# Substitutions in a nanobody designed against a YgiT-type zinc finger protein

Target, a YgiT-type zinc finger protein from Chloroflexota (possibly a single domain): MICIVCREAYTTQSLTSIQFERDEFRAMVKKIPAQVCPACGESYLEEGIAEELLKRVQDIMAEGEMDVVLEYR

Starting nanobody (both chains numbered sequentially): QVQLVESGGGLVQAGGSLRLSCAASESIFNFFAMGWFRQAPGPEREFVATIQIYNGKTYYRNSVKGRFTISRDNAKNTVYLQMNNMKPEDTAVYYCAAGYYFPLLEEDQAKYWGQGTQVTVSS

Modelled complex:
């Protein structure tokens, strides 16, 4: 797709990393499937992937972990 | 049911300021993104400003950058839009939106909508 943010390039299928923060909780999730703009670096997650990621992050928070680095899978 | 309740709309003179609020009926951390769209006379709701809840990243429509600021109060489950240096072209119904897209930049990416609040900028 054409990048919605910069409108200068088409996105490509790749992997991205996202930092999640809430109060003292911090998580870095790596290797998330995303459309990535090669011009501006913006990442676009499909709704299903974003929903799954959100649920996983919430489960980790509920378990009491505070600083986590993990891969999406 | 998720409810989003907007407030703070009204009439303002050109160059003036307004602050919109959107209170969510549940934790904003149940969403990936929240923000604001607007509909001027015409068929489309256009993106104005959104925030990614878990990393704080913000996105703005180019025509509002430097004039509008999105912010939040996590304890109140509320998102704000501070609108400064307003122009007649900002006149629209403003809608709060929430969803699971990363980022939330288009109307069809929002899952939940508020009722809308009218903002009118007179010259």
């Amino acid at each position: 797709m054409i990048c919605i943010v910069c409108r200068e390039a088409y996105t490509t299928q790749s992997l991205t990393s996202i930092q999640f923060e809430r109060d003292e909780f911090r998580a870095m999730v790596k290797k998330i499937p995303a459309q990535v703009c090669p011009a501006c670096g913006e990442s676009y997650l499909e709704e299903g992937i974003a929903e799954e990621l959100l649920k996983r992050v919430q489960d980790i928070m509920a378990e009491g972990e505070m600083d986590v680095v993990l891969e999406y899978r | 049911q998720v409810q989003l309740v907007e407030s703070g709309g009204g009439l303002v003179q050109a160059g003036g300021s307004l602050r919109l609020s959107c209170a969510a009926s549940e934790s904003i951390f149940n969403f990936f993104a929240m923000g604001w769209f607007r509909q001027a006379p015409g068929p489309e709701r256009e993106f104005v400003a959104t925030i990614q809840i878990y990393n704080g990243k913000t996105y703005y429509r180019n025509s509002v950058k430097g004039r509008f600021t999105i912010s939040r109060d996590n304890a109140k489950n509320t998102v704000y839009l501070q609108m400064n240096n307003m122009k007649p072209e900002d006149t629209a119904v403003y809608y709060c939106a929430a969803g699971y897209y990363f980022p939330l930049l288009e109307e069809d990416q929002a899952k939940y909508w508020g009722q809308g609040t009218q903002v009118t900028v007179s010259s």

All structures and binding outcomes were computed, and none rests on an experimental measurement.

## 1. p.Tyr100Phe

Tyr100, in the nanobody's CDR3, lay against the target's helical residues Glu51 and Leu54. With phenylalanine there, computed binding was essentially unchanged, and tyrosine was retained. The new ring met the same residues, suggesting that the hydroxyl contributed little.

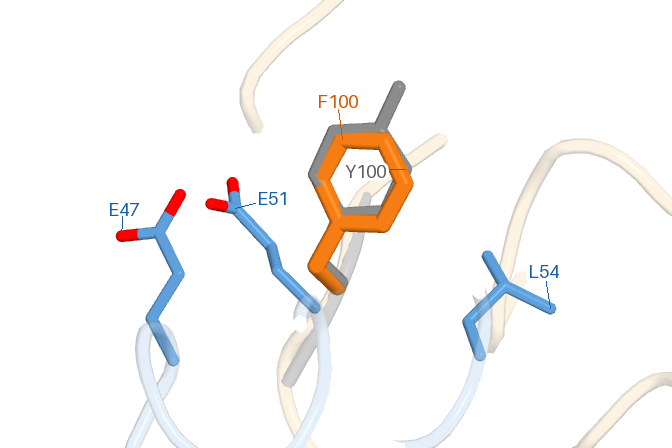
p.Tyr100Phe beside target Glu47, Glu51 and Leu54, with the old side chain gray, the new one orange and target residues blue. The close-ups each come from a single predicted structure, whose polar contacts are dashed; a bond that most other predictions lack is treated as absent in the text.

## 2. p.Leu105Phe

Leu105 of CDR3 rested on target Ile4, in a loop. Substituting phenylalanine brought computed binding down, so leucine stayed. The ring reached target Val5 as well, but nanobody Phe102 lost contact with target Ile18 and Leu45, including its backbone hydrogen bond to the latter. The added bulk may have unsettled CDR3.

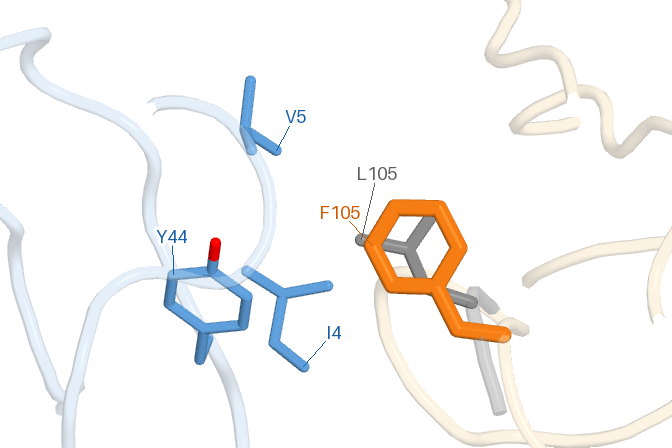
p.Leu105Phe with target Ile4, Val5 and Tyr44.

## 3. p.Phe32Leu

Phe32 of CDR1 touched a hydrophobic patch formed by target Phe20, Ala50, Leu53 and Leu54. Computed binding went up with leucine, and this design became the parent sequence. Leu32 touched only Ala50 and Leu54. A smaller nonpolar side chain perhaps fitted more comfortably, although the contacts alone did not explain the gain.

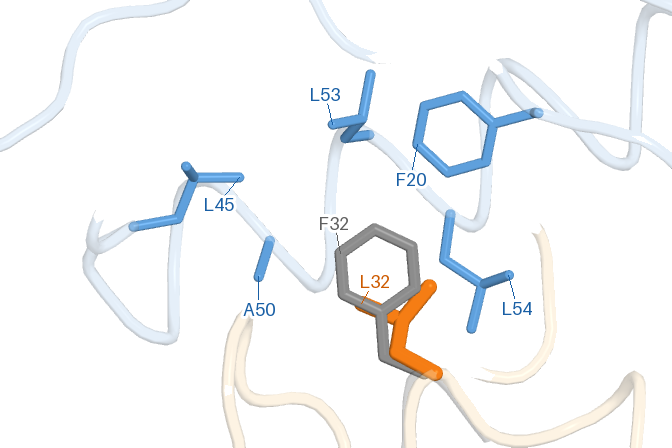
p.Phe32Leu with target Phe20, Ala50, Leu53 and Leu54.

## 4. p.Gln52Arg

Gln52 of CDR2 had no consistent contact with the target. Arginine sent computed binding down and was discarded. It formed a salt bridge with target Glu42, while nanobody Asn30 gained a hydrogen bond to target Gln58. Since nanobody Lys57 already paired with Glu42, another positive charge may have crowded the site.

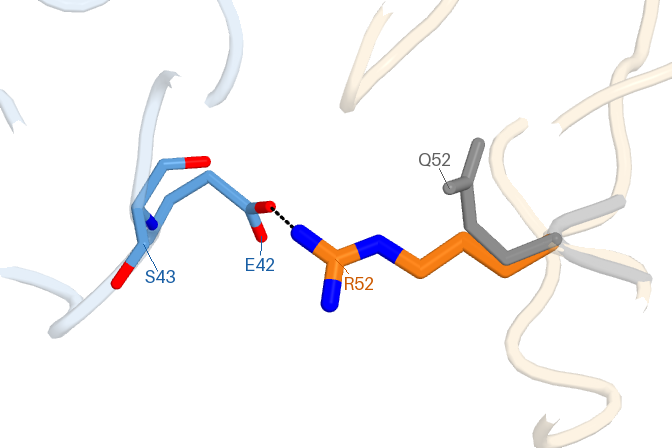
p.Gln52Arg near target Glu42 and Ser43.

## 5. p.Pro103Tyr

Pro103 of CDR3 sat against Tyr44, on a target strand. Computed binding went down with tyrosine, leaving the parent sequence in place. Tyr103 still touched Tyr44, but the backbone hydrogen bond between nanobody Phe102 and target Leu45 disappeared. The large ring apparently offered nothing in compensation.

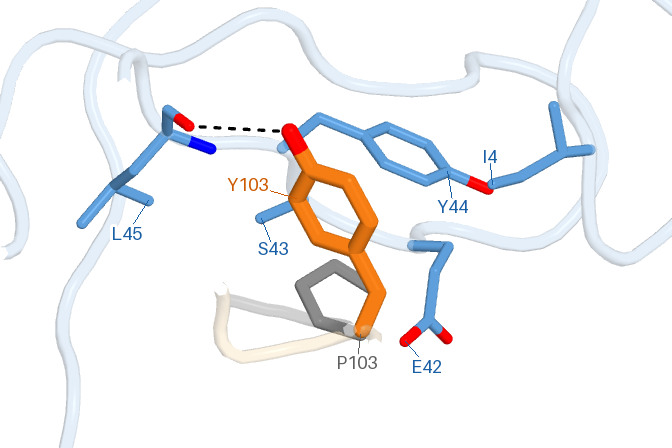
p.Pro103Tyr with target Glu42, Ser43, Tyr44 and Leu45.

## 6. p.Leu32Arg

Leu32, which contacted target Ala50 and Leu54, was changed to arginine. Computed binding went down sharply, and leucine was kept. The complex could not be modelled with confidence. A long, charged side chain was probably incompatible with this hydrophobic patch.

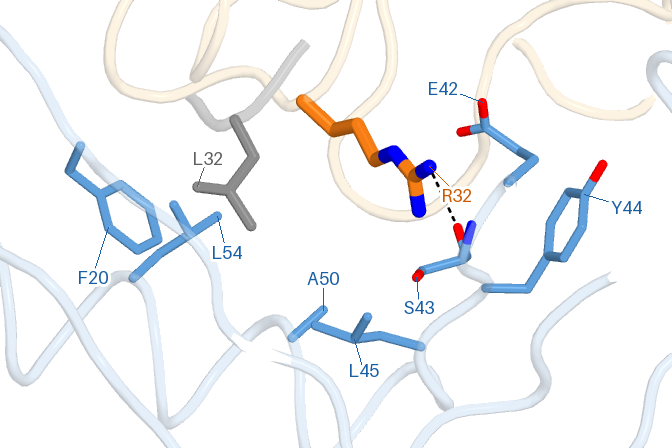
p.Leu32Arg with target Phe20, Leu45, Ala50 and Leu54.

## 7. p.Ser27Val

Ser27 of CDR1 only grazed target Arg22. Valine drove computed binding far down and was rejected. Its own contact remained marginal; elsewhere, nanobody Lys111 gained a salt bridge to target Glu47, and nanobody Tyr54 lost target Met61. These changes did not readily explain so large a drop.

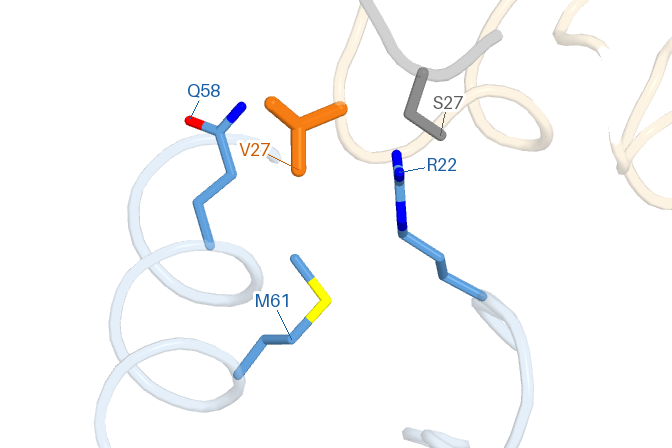
p.Ser27Val near target Arg22, Gln58 and Met61, with the old binder superimposed on the new pose.

## 8. p.Pro103Asn

Pro103, still adjoining target Tyr44, was next replaced by asparagine. Computed binding went up, and the substitution joined Leu32 in the parent sequence. Asn103 kept the Tyr44 contact and hydrogen-bonded to target Glu42 and the backbone of Ser43. Nanobody Phe102 gained target Ala50 but lost its backbone bond to Leu45, as in design 5. Here the compact amide's new bonds probably outweighed that loss.

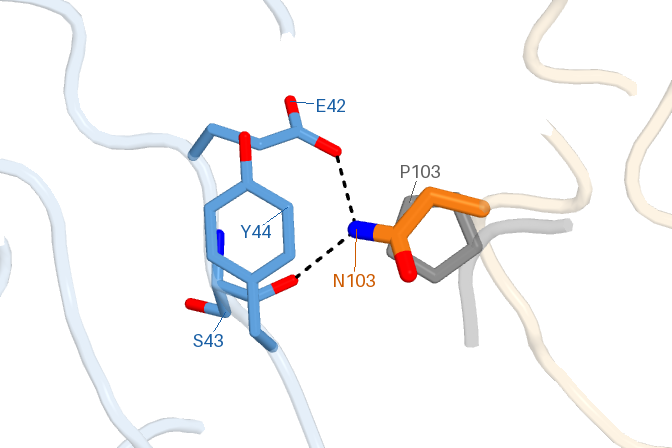
p.Pro103Asn with target Glu42, Ser43 and Tyr44.

## 9. p.Phe102Tyr

Phe102 of CDR3 nestled among target Ile18, Phe20, Leu45, Ala50 and Leu53. Tyrosine took computed binding steeply down, so phenylalanine remained. Only the Ile18 contact survived, suggesting that this nonpolar pocket could not accommodate a hydroxyl, which is costly to bury without a partner.

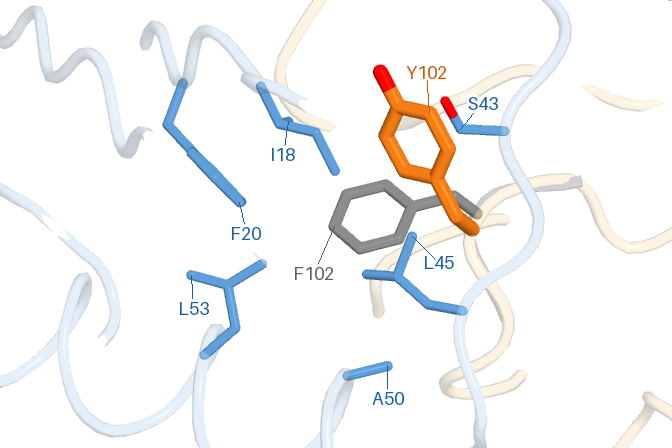
p.Phe102Tyr with target Ile18, Phe20, Leu45, Ala50 and Leu53.

## 10. p.Phe29Leu

Phe29 of CDR1 lay against target Arg22, and its backbone hydrogen-bonded to target Gln58. With leucine, computed binding went down by a wide margin, and the parent sequence stood. No reliable binding arrangement emerged. An aromatic face, which can interact favorably with arginine, may have been needed here.

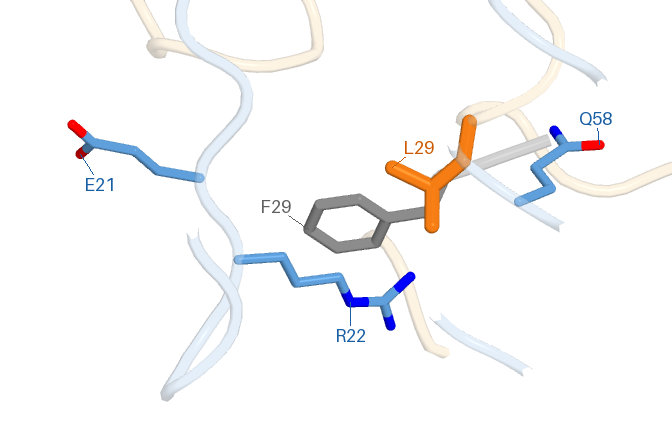
p.Phe29Leu with target Glu21, Arg22 and Gln58.

## 11. p.Tyr100Val

Tyr100, spanning target Glu51 and Leu54, was shortened to valine. Computed binding went down, and the substitution was dropped. Val100 no longer reached Leu54, and nanobody Phe102 lost target Ala50. New polar contacts, including a salt bridge from nanobody Lys111 to target Glu51, did not compensate. Together with design 1, this suggested that the ring's reach mattered.

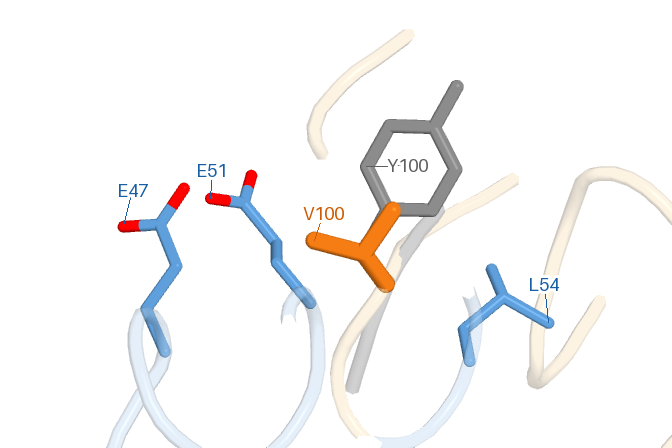
p.Tyr100Val with target Glu47, Glu51 and Leu54.

## 12. p.Asn30Lys

Asn30 of CDR1 brushed target Leu54 and Gln58. Lysine pushed computed binding far down and was not kept. It too made only glancing contact, but the interface rearranged: nanobody Tyr54, Tyr101 and Phe102 lost target Met61, Glu47 and Phe20, respectively. Those losses may have outweighed gains such as a salt bridge between nanobody Glu106 and target Arg7.

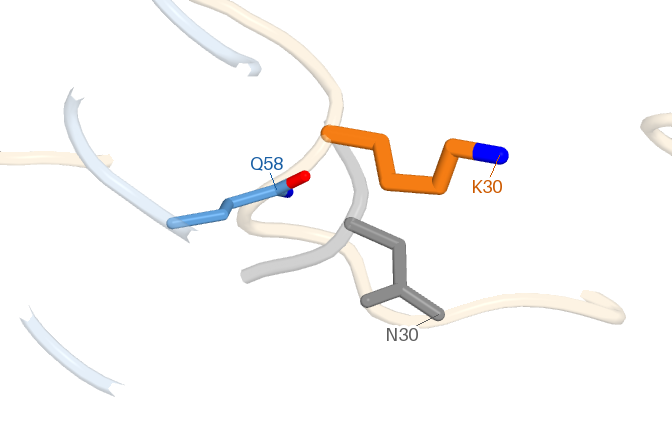
p.Asn30Lys beside target Gln58.

## 13. p.Tyr54Glu

Tyr54 of CDR2 touched target Phe20, Leu54 and Met61 and made a backbone-to-backbone hydrogen bond with target Glu21. Computed binding went down heavily with glutamate, so tyrosine stayed. Glu54 retained Phe20 and formed a salt bridge with target Arg22, but lost the other contacts, and nanobody Phe102 lost Phe20. Charge pairing seemed a poor replacement for covering this nonpolar surface.

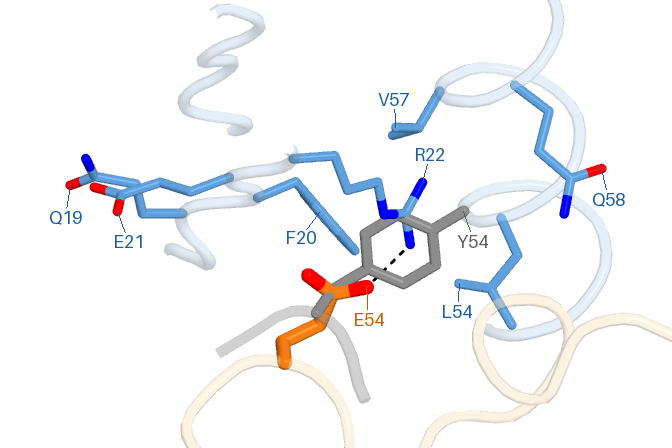
p.Tyr54Glu with target Phe20, Glu21, Arg22 and Leu54.

## 14. p.Asn103Arg

Asn103 hydrogen-bonded to target Glu42 and Ser43 and touched Tyr44. Changing it to arginine moved computed binding down, and asparagine was retained. Arg103 reached target Val5 and paired with Glu42 but gave up Ser43 and Tyr44, while nanobody Lys57 lost its Glu42 salt bridge. The arginine probably displaced an existing interaction and, like tyrosine, was too large.

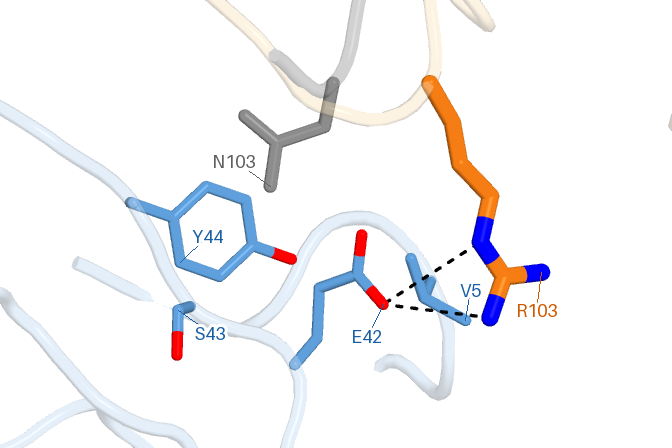
p.Asn103Arg with target Val5, Glu42, Ser43 and Tyr44.

## 15. p.Tyr54Asn

Tyr54, with its contacts to target Phe20, Glu21, Leu54 and Met61, was replaced by asparagine. Down went computed binding, and the parent sequence was unchanged. Asn54 kept Phe20 and the Glu21 bond and hydrogen-bonded to the target's Gln19 backbone, but the nanobody shifted position. As with glutamate, Leu54 and Met61 were lost, pointing to a need for a large hydrophobic ring.

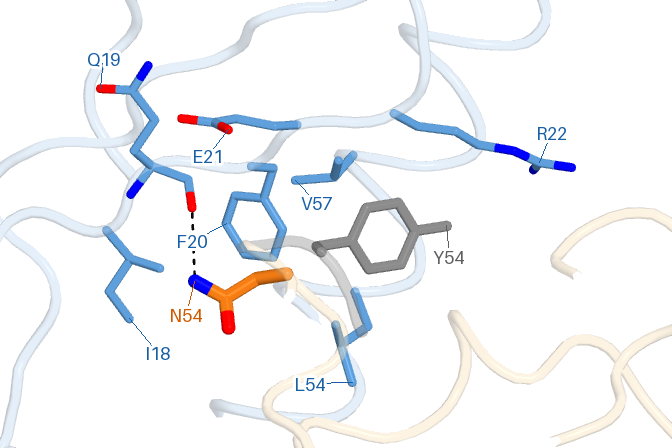
p.Tyr54Asn with target Gln19, Phe20, Glu21 and Leu54.

## 16. p.Ser27Glu

Ser27, in marginal contact with target Arg22, was changed to glutamate. Computed binding went a long way down, and serine stayed. Glu27 formed a salt bridge with Arg22, while nanobody Phe102 lost target Ala50. The contacts again left the drop largely unexplained; since valine also fared poorly, serine may have supported the shape of CDR1.

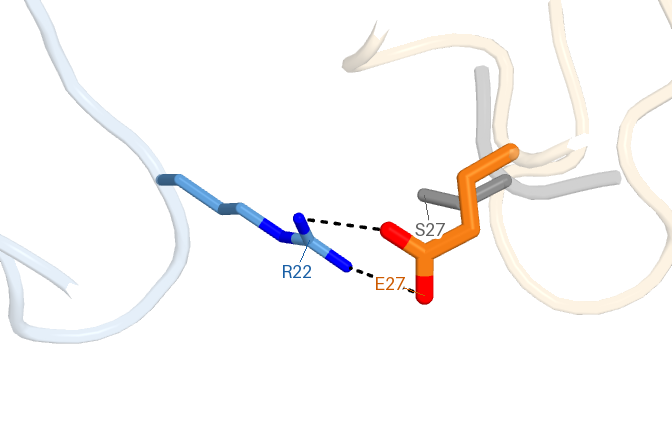
p.Ser27Glu beside target Arg22.

## 17. p.Phe29Tyr

Phe29, which contacted target Arg22 and Gln58, was exchanged for tyrosine. Computed binding held about level, and the parent sequence kept phenylalanine. Tyr29 preserved both interactions. Set against design 10, this suggested that the aromatic ring mattered and a hydroxyl was tolerated.

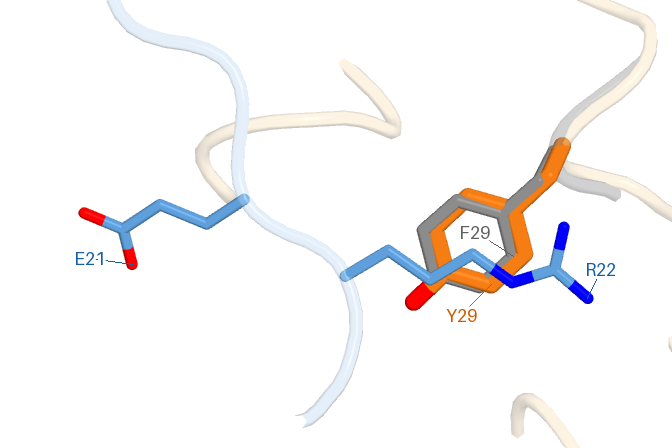
p.Phe29Tyr with target Glu21 and Arg22.

## 18. p.Asn55Gln

Asn55 of CDR2 scarcely reached Gln19, on a target strand. Glutamine sent computed binding up and was adopted. Gln55 hydrogen-bonded to the Gln19 backbone, presumably because the extra methylene brought its amide within range. Nanobody Asn30 also gained a hydrogen bond to target Gln58, and nanobody Tyr54 gained contact with target Arg22.

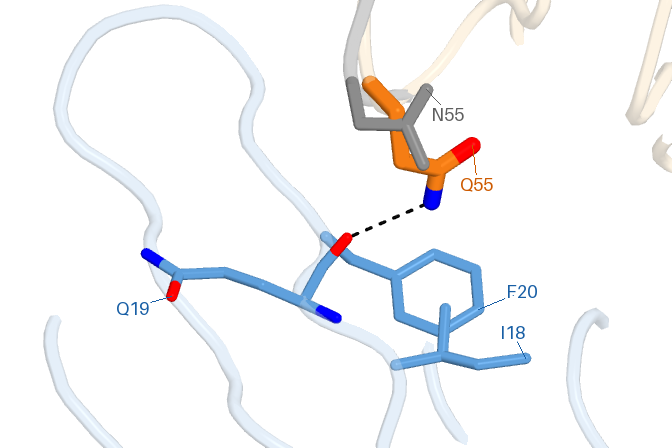
p.Asn55Gln with target Ile18, Gln19 and Phe20.

## Resulting sequence and interface preferences

Design 18 was the best overall, carrying p.Phe32Leu, p.Asn55Gln and p.Pro103Asn. Its interface was confidently predicted, and its computed binding was far above that of the starting nanobody.

Final nanobody: QVQLVESGGGLVQAGGSLRLSCAASESIFNFLAMGWFRQAPGPEREFVATIQIYQGKTYYRNSVKGRFTISRDNAKNTVYLQMNNMKPEDTAVYYCAAGYYFNLLEEDQAKYWGQGTQVTVSS

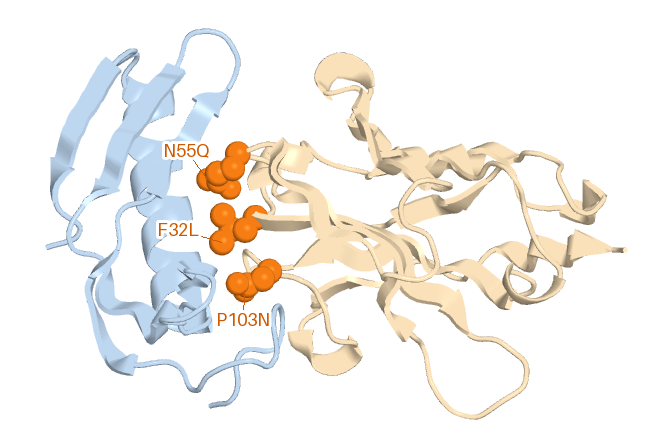
The final complex, with the target pale blue, the nanobody pale orange and side chains differing from the start as orange spheres.

The predictions favored well-fitted hydrophobic side chains on the nonpolar surface between the target's strands and helices: nanobody Phe102 in the pocket around target Ile18, Phe20 and Leu45, Leu32 against target Ala50 and Leu54, and Tyr54 across target Phe20, Leu54 and Met61. Either phenylalanine or tyrosine served at nanobody position 29, facing target Arg22, and at position 100, facing target Glu51 and Leu54. Leucine was preferred to phenylalanine at position 105, beside target Ile4.

Along the target's strands, the predictions favored neutral amides able to reach the backbone: nanobody Gln55 for target Gln19 and Asn103 for target Ser43. Target Glu42 appeared well served by nanobody Lys57, Tyr59 and Asn103.

The predictions disfavored a hydroxyl on nanobody Phe102, bulky residues at 103, loss of the rings at 29, 54 or 100, and replacement of Ser27 by valine or glutamate. Every introduced charge, at nanobody positions 27, 30, 32, 52, 54 and 103, brought computed binding down, even when it formed a salt bridge.